The target is a putative lipoprotein from Cellvibrionales.

Target sequence: MRKHRAITMLLAAISWSCSSQLHADCLAPDAVLKLDATYEEALRIGDVKLLDSLLAPEYSWVHNLASLTEDKTGLLARLQKPGEIPKARRSHDIRSHRLGDTVVLQGLSSVEKWNPDGKTYRTSRYQFMRTYVRVGETCQLLGVQTMKVWSSDGQ

Starting minibinder sequence: MKKKSKYKWVEVTPTIEVKDKKDLLDWIIKQTDDPASSKILSMERLSKNKIRARLKIRKLVPA

Folding the sequences together gives this model.
């Protein structure tokens, strides 16, 4: 009887701990998609404080501009400068690939920028590959590669 | 023969001098209206703090 009570209490404690860890998995399918949406919006508005917390120290973005790369320091410095804010940035048609503490997202990013009239806009669509890594209880964006898929003309 | 766009693309091929590749990326992003179609046609390091690049970029202008 005494050993059964001790086992029951231990099992309950273990179960509670496992449930807490599952709720904290920042690479869970819905969680990582929300994190990616946060990254897109932070890029759109130039939220350098949020990006500083989200980007890994070794973050690198391989731009579609012929081997030009941009590290964390470079991106944050560029976004601090005055610039136009895109009308929208959205990640969509996303597939995910997970191995342990790593998720690679592959999808499309549609970026809408205002035309000079301030009333119409143009769209650029990029295929991307984005690598998210869990480090302890948080997830960080480590690497991004983009390529252009399509551009609209002006509206 | 449909409704024409309010805008057209104009391709330009500027030659610029910048300090490094980071400044080159920043310049291209600020100047092109279509980053994905932009190309570096040539690039030459002139000194420790100067590179020269010939670029192909597109600008969106009134039709």

Nothing here is measured experimentally: all structures and binding effects are computational predictions.

## Mutant 1

With the starting design as the parent sequence, what does W9F do in the binder's first strand?

Result: The mutation is computed to be favorable. Trp9 only grazes the target, whereas the smaller Phe9 rests against target Arg122, perhaps fitting better alongside its long side chain. Binder Leu60 also meets Arg122, and Asp34 and Ala36 gain hydrogen bonds, although Tyr7 loses one and Asp33 loses its salt bridge. W9F joins the parent sequence.

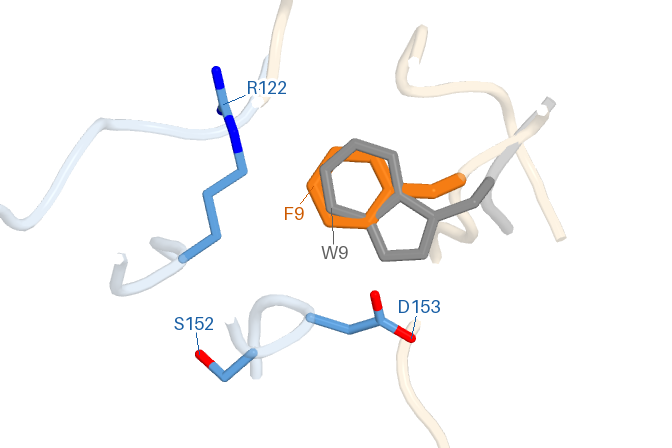
W9F, with the old side chain in gray, the new in orange, and target Arg122, Ser152 and Asp153 in blue. Dashes in these pictures mark polar contacts in a single prediction; the description keeps to bonds found in a majority of the models.

## Mutant 2

What happens when A36G removes a methyl group from a binder loop?

Result: The effect is computed to be neutral. Gly36 keeps a backbone hydrogen bond to target Asn64 but gives up alanine's contacts with Tyr126 and Lys148. New salt bridges, from binder Asp34 to target Lys148 and binder Arg58 to target Asp153, may compensate. The parent sequence stays.

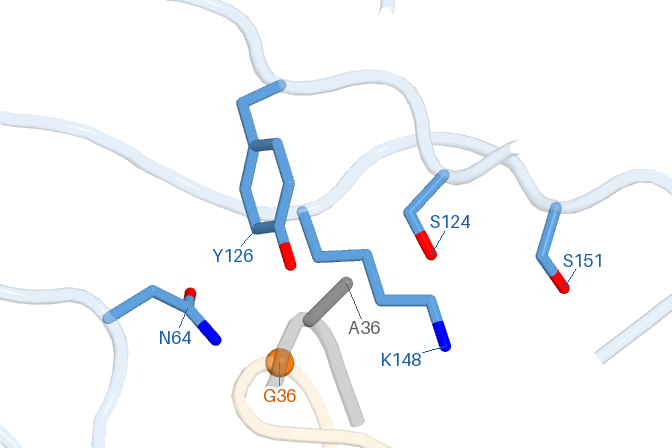
A36G near target Asn64, Tyr126 and Lys148.

## Mutant 3

How does Y7H/S38M, in the first strand and a loop, compare with the parent sequence?

Result: This pair is computed to be strongly unfavorable and is dropped. Binder Tyr7 lies against target Asn115, Pro116 and Asp117 and hydrogen-bonds to the Asp117 backbone, while Ser38 hardly reaches the target. The shorter histidine may fail to replace tyrosine, but the mutant cannot be placed reliably, and either mutation could be responsible.

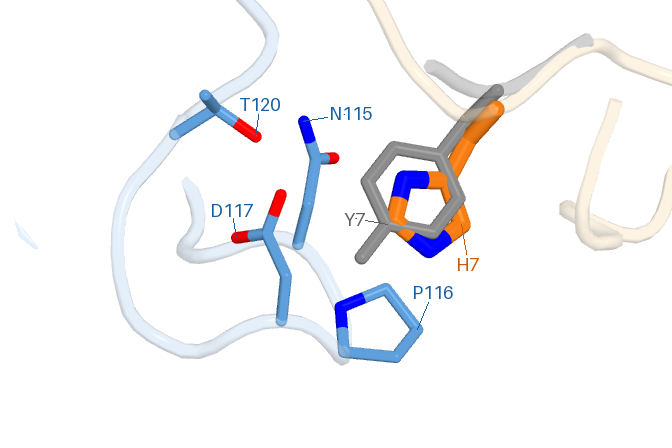
Y7H beside target Asn115, Pro116 and Asp117.

## Mutant 4

What should we expect from K8R/A36G, which pairs the loop glycine with a first-strand arginine?

Result: The combination is computed to be neutral, so neither mutation is kept. Binder Lys8 only brushes target Asp153, and Arg8 finds no lasting partner. Gly36 retains backbone hydrogen bonds to target Asn64 and Tyr126, and the salt bridges seen with A36G alone return, possibly balancing the lost alanine packing.

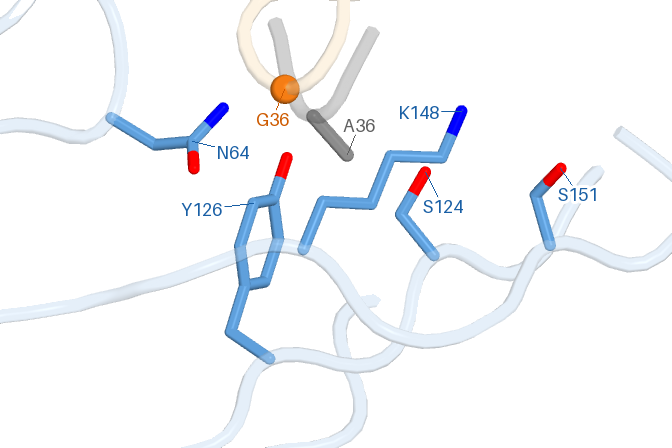
A36G with target Asn64, Ser124, Tyr126 and Lys148.

## Mutant 5

K22P/L25M/P35N alters the helix and the loop after it. How does it fare?

Result: The mutant is computed to be highly unfavorable and is set aside. In the parent sequence, Leu25 nestles against target His63, Leu68 and Glu70, the Pro35 backbone bonds to target Asn64, and Lys22 skims target Gly74. No dependable bound arrangement emerges for the mutant. Proline could disturb the helix, but this mutant cannot separate the causes.

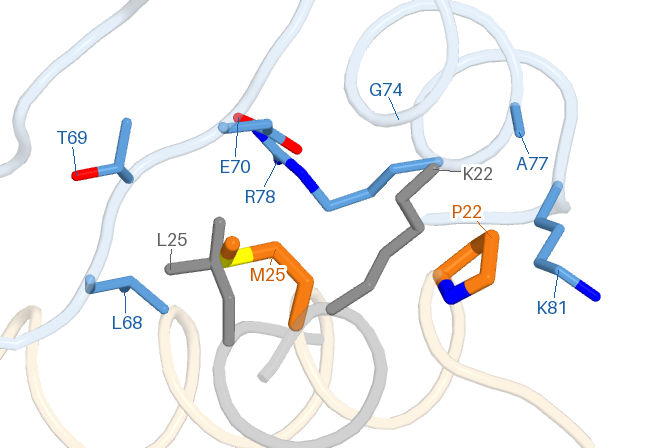
L25M and K22P near target Leu68, Glu70 and Gly74.

## Mutant 6

What does the helix mutation L25M do by itself?

Result: Alone, it is computed to be strongly unfavorable, and Leu25 stays. The binder no longer settles convincingly on the target. Both side chains are hydrophobic, so the surface formed by target His63, Leu68 and Glu70 appears to need leucine's particular shape. This mutation could suffice to explain the previous outcome.

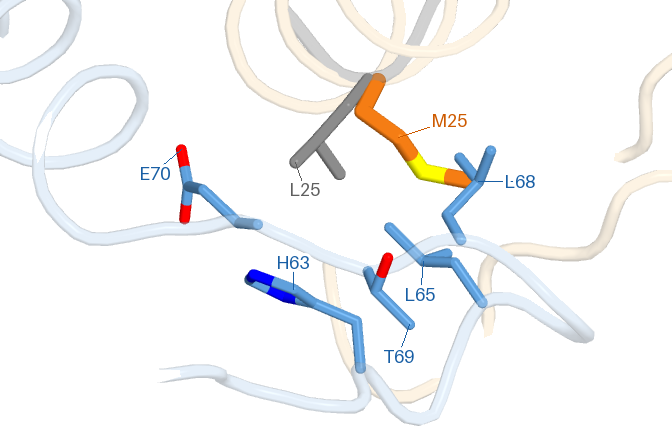
L25M overlaid on the earlier pose, with target His63, Leu68 and Glu70.

## Mutant 7

K22Q/K30F replaces two lysines in the binder's helix. What follows?

Result: Together they are computed to be favorable. Where Lys22 scarcely met target Gly74, Gln22 sits against Gly74 and Glu70 and hydrogen-bonds to the latter. Lys30 had no stable partner, while Phe30 leans on target Lys81, plausibly a better neighbor for a ring than for another positive charge. Binder Asp33 and Arg58 also gain salt bridges to target Arg122 and Asp153, respectively. Both mutations enter the parent sequence, their separate shares unknown.

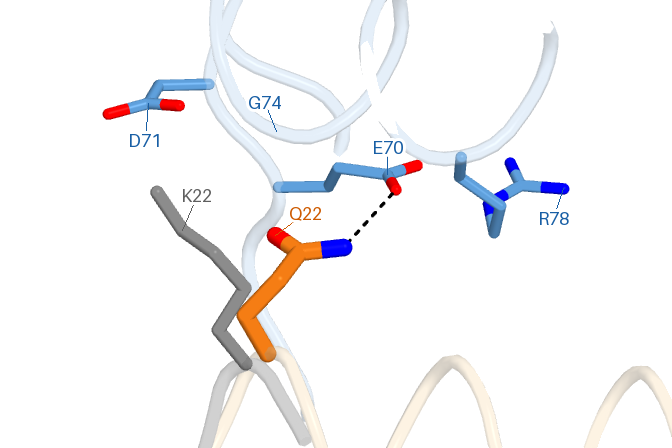
K22Q beside target Glu70 and Gly74.

## Mutant 8

How does the interface respond to L24H/I29F/A36E, spanning the helix and loop?

Result: These mutations are computed to be very unfavorable and are discarded. Binder Leu24 normally contacts target Leu68, Ile29 meets target Arg78, and Ala36 fits against target Tyr126 and Lys148. Added polarity at 24 or bulk at 29 and 36 might spoil these fits, but there is no trustworthy model of the complex to decide.

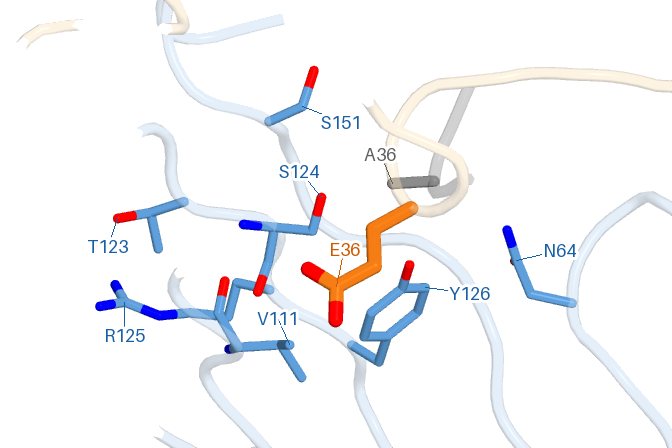
A36E overlaid on the earlier pose, with target Asn64, Ser124 and Tyr126.

## Mutant 9

What if leucine and phenylalanine trade places in the helix, as L24F/F30L?

Result: The swap is computed to be strongly unfavorable, leaving the parent sequence unchanged. It alters the binder's contacts with target Leu68 at position 24 and target Lys81 at position 30, and the binding mode becomes uncertain. Hydrophobic character alone seems insufficient at one or both sites.

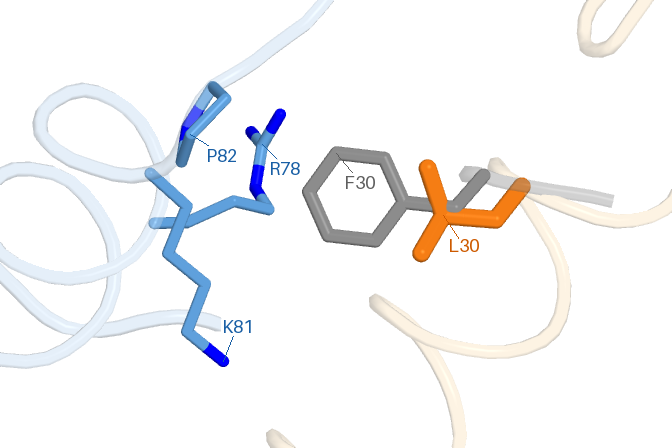
F30L overlaid on the earlier pose, with target Arg78, Lys81 and Pro82.

## Mutant 10

L25I/A36L puts different aliphatic side chains in the helix and loop. Which way does it go?

Result: It is computed to be highly unfavorable and is not retained. Isoleucine branches closer to the backbone than Leu25 and may fit target His63, Leu68 and Glu70 poorly. Binder Leu36 may crowd the space beside target Tyr126 that alanine occupies. Without a reliable bound structure, both explanations remain open.

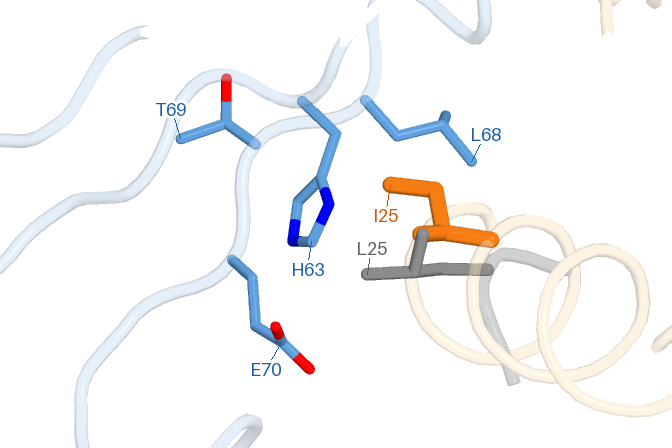
L25I overlaid on the earlier pose, with target His63, Leu68 and Glu70.

## Mutant 11

What comes of Y7F/L60R, in the binder's first and fourth strands?

Result: The pair is computed to be strongly unfavorable and is rejected. Lacking the hydroxyl, Phe7 holds neither tyrosine's hydrogen bond nor its packing on the target loop from Asn115 to Asp117. Arg60 hydrogen-bonds to target Asn115 and pairs with Asp153, but brings positive charge beside target Arg122, where leucine had packed. Binder Asp33 also loses its hold on Arg122. These losses appear to outweigh the new polar contacts.

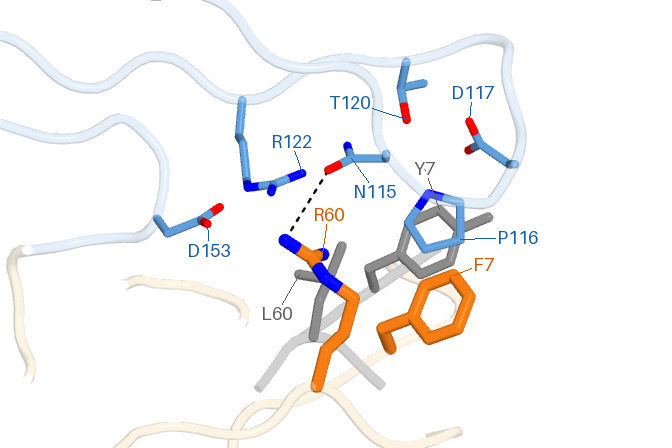
L60R and Y7F with target Asn115, Asp117, Arg122 and Asp153.

## Mutant 12

What is the effect of I29K in the helix?

Result: This single mutation is computed to be very unfavorable, so Ile29 remains. Isoleucine lies against target Arg78, whereas the lysine mutant has no well-defined position on the target. A likely reason is that nonpolar packing gives way to repulsion between positive charges.

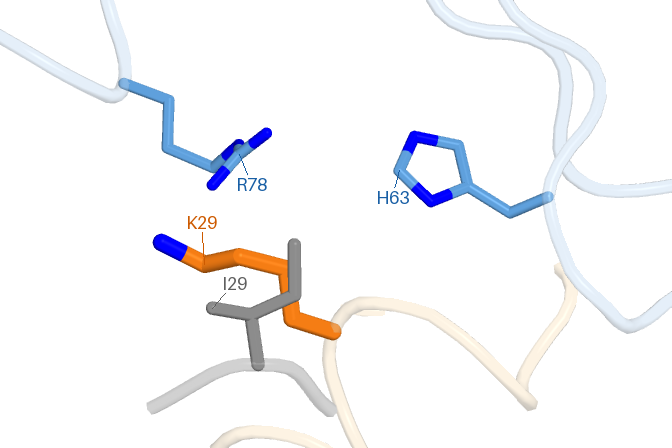
I29K near target His63 and Arg78.

## Mutant 13

How does F9H/I28L/D33V, spread over strand, helix and loop, turn out?

Result: The set is computed to be strongly unfavorable and goes no further. In the parent sequence, Phe9 and Ile28 now touch the target only lightly, while Asp33 holds target Arg122 through a salt bridge and a backbone hydrogen bond. Valine cannot supply that charge, which may matter, but the mutant's placement is too uncertain to single out a cause.

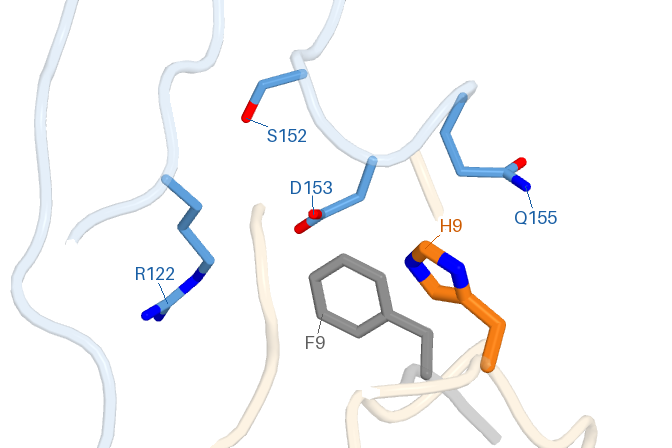
F9H beside target Arg122 and Asp153.

## Mutant 14

Q31N/P35F/A36G changes the end of the helix and the following loop. What would you predict?

Result: This mutant is computed to be favorable and becomes the parent sequence. Pro35 made only glancing contact, whereas Phe35 packs against target His63 and Leu65. Gly36 preserves the backbone hydrogen bonds to target Asn64 and Tyr126, and binder position 31 has no steady contact before or after. Elsewhere, binder Phe30 reaches target Arg78, Ile40 reaches target Leu65, and Asp34 pairs with target Lys148. Since A36G was neutral earlier, the new ring is a plausible contributor, though it is not tested alone.

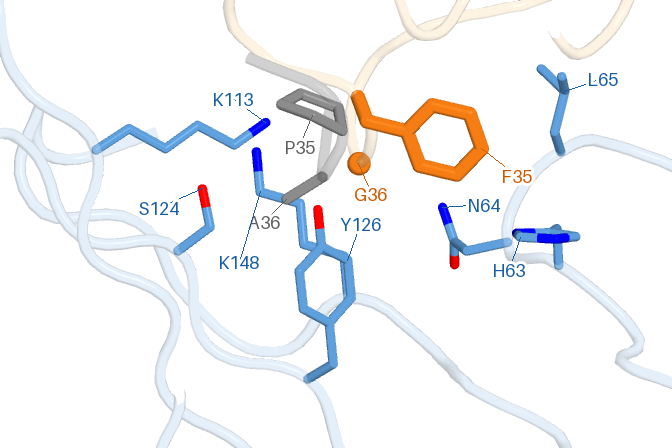
A36G and P35F with target His63, Asn64, Leu65 and Tyr126.

## Mutant 15

What happens when K21I replaces a charged helix residue with a hydrophobic one?

Result: The change is computed to be highly unfavorable, and Lys21 is kept. Lysine rests on target Leu68, yet isoleucine yields no credible complex. The long, flexible lysine may offer packing that a short branched chain cannot, though the contacts do not explain so large an effect.

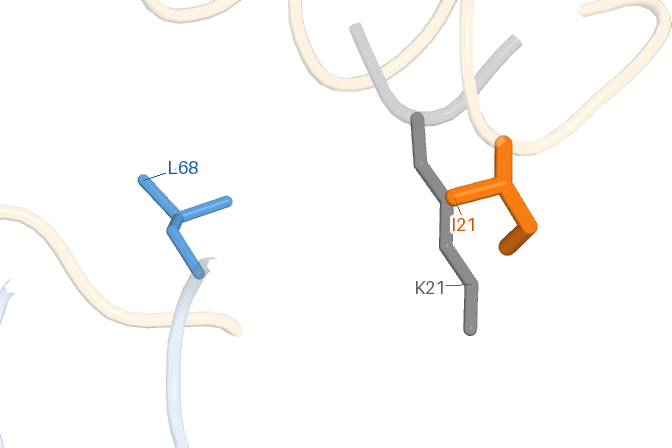
K21I next to target Leu68.

## Mutant 16

What does an added hydroxyl, F9Y, do in the first strand?

Result: It is computed to be essentially neutral. Binder Tyr9 lies against target Asp153 just as Phe9 now does, and the hydroxyl gains no hydrogen bond to the target, which may be why little changes. The parent sequence keeps Phe9.

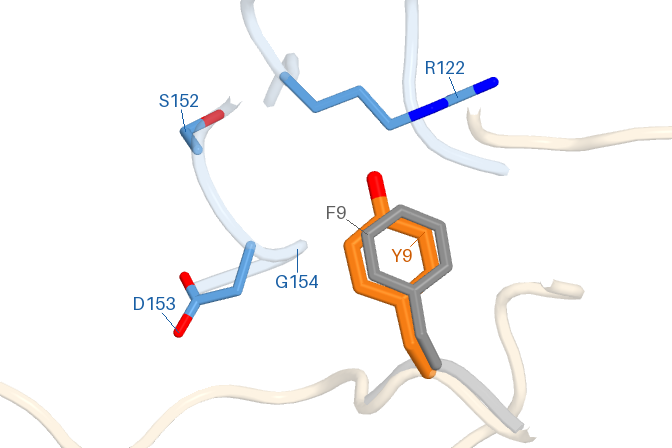
F9Y near target Arg122, Ser152 and Asp153.

## Mutant 17

How does L24F/D33W/L60M, in the helix, loop and fourth strand, compare?

Result: The combination is computed to be strongly unfavorable and is not adopted. Phe24 still meets target Leu68, and Met60 adds target Pro116 to leucine's contacts with Asn115 and Arg122. Trp33 packs against target Arg122 and Asp153 and hydrogen-bonds to Asp153, but forfeits aspartate's salt bridge and backbone bond to Arg122. Binder Phe30 also leaves target Arg78. The lost charge pair may outweigh the added contacts, although L24F also appeared in an earlier unfavorable mutant.

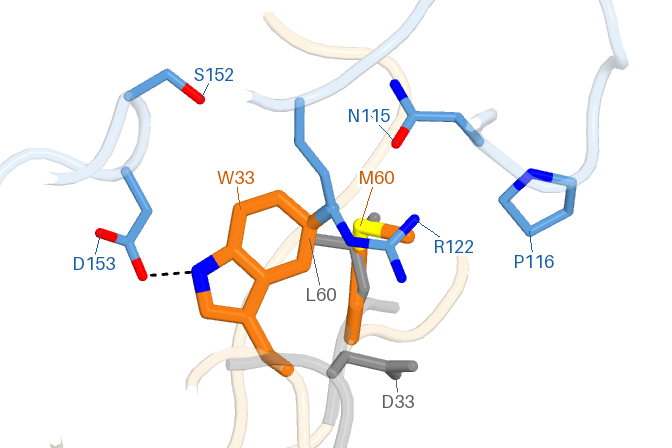
L60M and D33W with target Asn115, Pro116, Arg122 and Asp153.

## What the target wants

The best design is mutant 14, which carries W9F/K22Q/K30F/Q31N/P35F/A36G. It is computed to be far more favorable than the start, and its interface is predicted with confidence.

Final sequence: MKKKSKYKFVEVTPTIEVKDKQDLLDWIIFNTDDFGSSKILSMERLSKNKIRARLKIRKLVPA

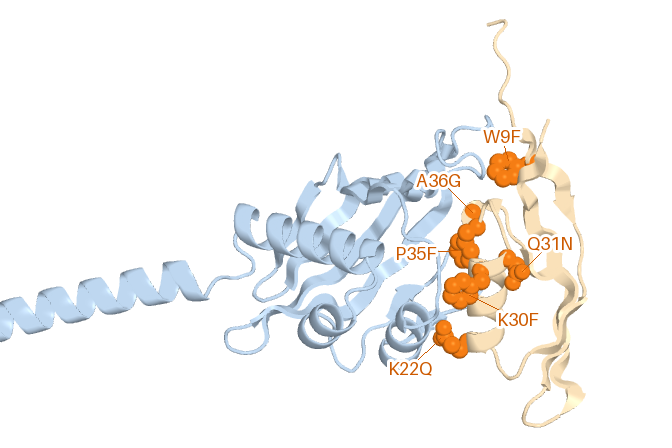
The final complex, with the target in pale blue, the binder in pale orange, and side chains that differ from the start as orange spheres.

Along the binder's helix, the predictions favor Lys21 against target Leu68, Leu25 against target His63, Leu68 and Glu70, and nonpolar Ile29 against target Arg78. Single mutations support each of these. They also favor, as a pair, a hydrogen-bonding Gln22 by target Glu70 and an aromatic Phe30 by target Arg78 and Lys81.

In the binder's loop, the favored pattern is acidic Asp33 and Asp34 facing target Arg122 and Lys148, aromatic Phe35 on target His63 and Leu65, and a small residue at 36 whose backbone bonds to target Asn64 and Tyr126. On the strands, it is Tyr7 against the target loop around Pro116, phenylalanine or tyrosine at 9, and uncharged Leu60 beside target Arg122. Much of this rests on combined mutations and is less certain.

The predictions argue against positive charge next to target Arg78 or Arg122, bulk at binder position 36, and replacing Tyr7 or Asp33. Even a conservative exchange at Leu25 is computed to be costly, which suggests that this target needs matching shape as well as matching chemistry.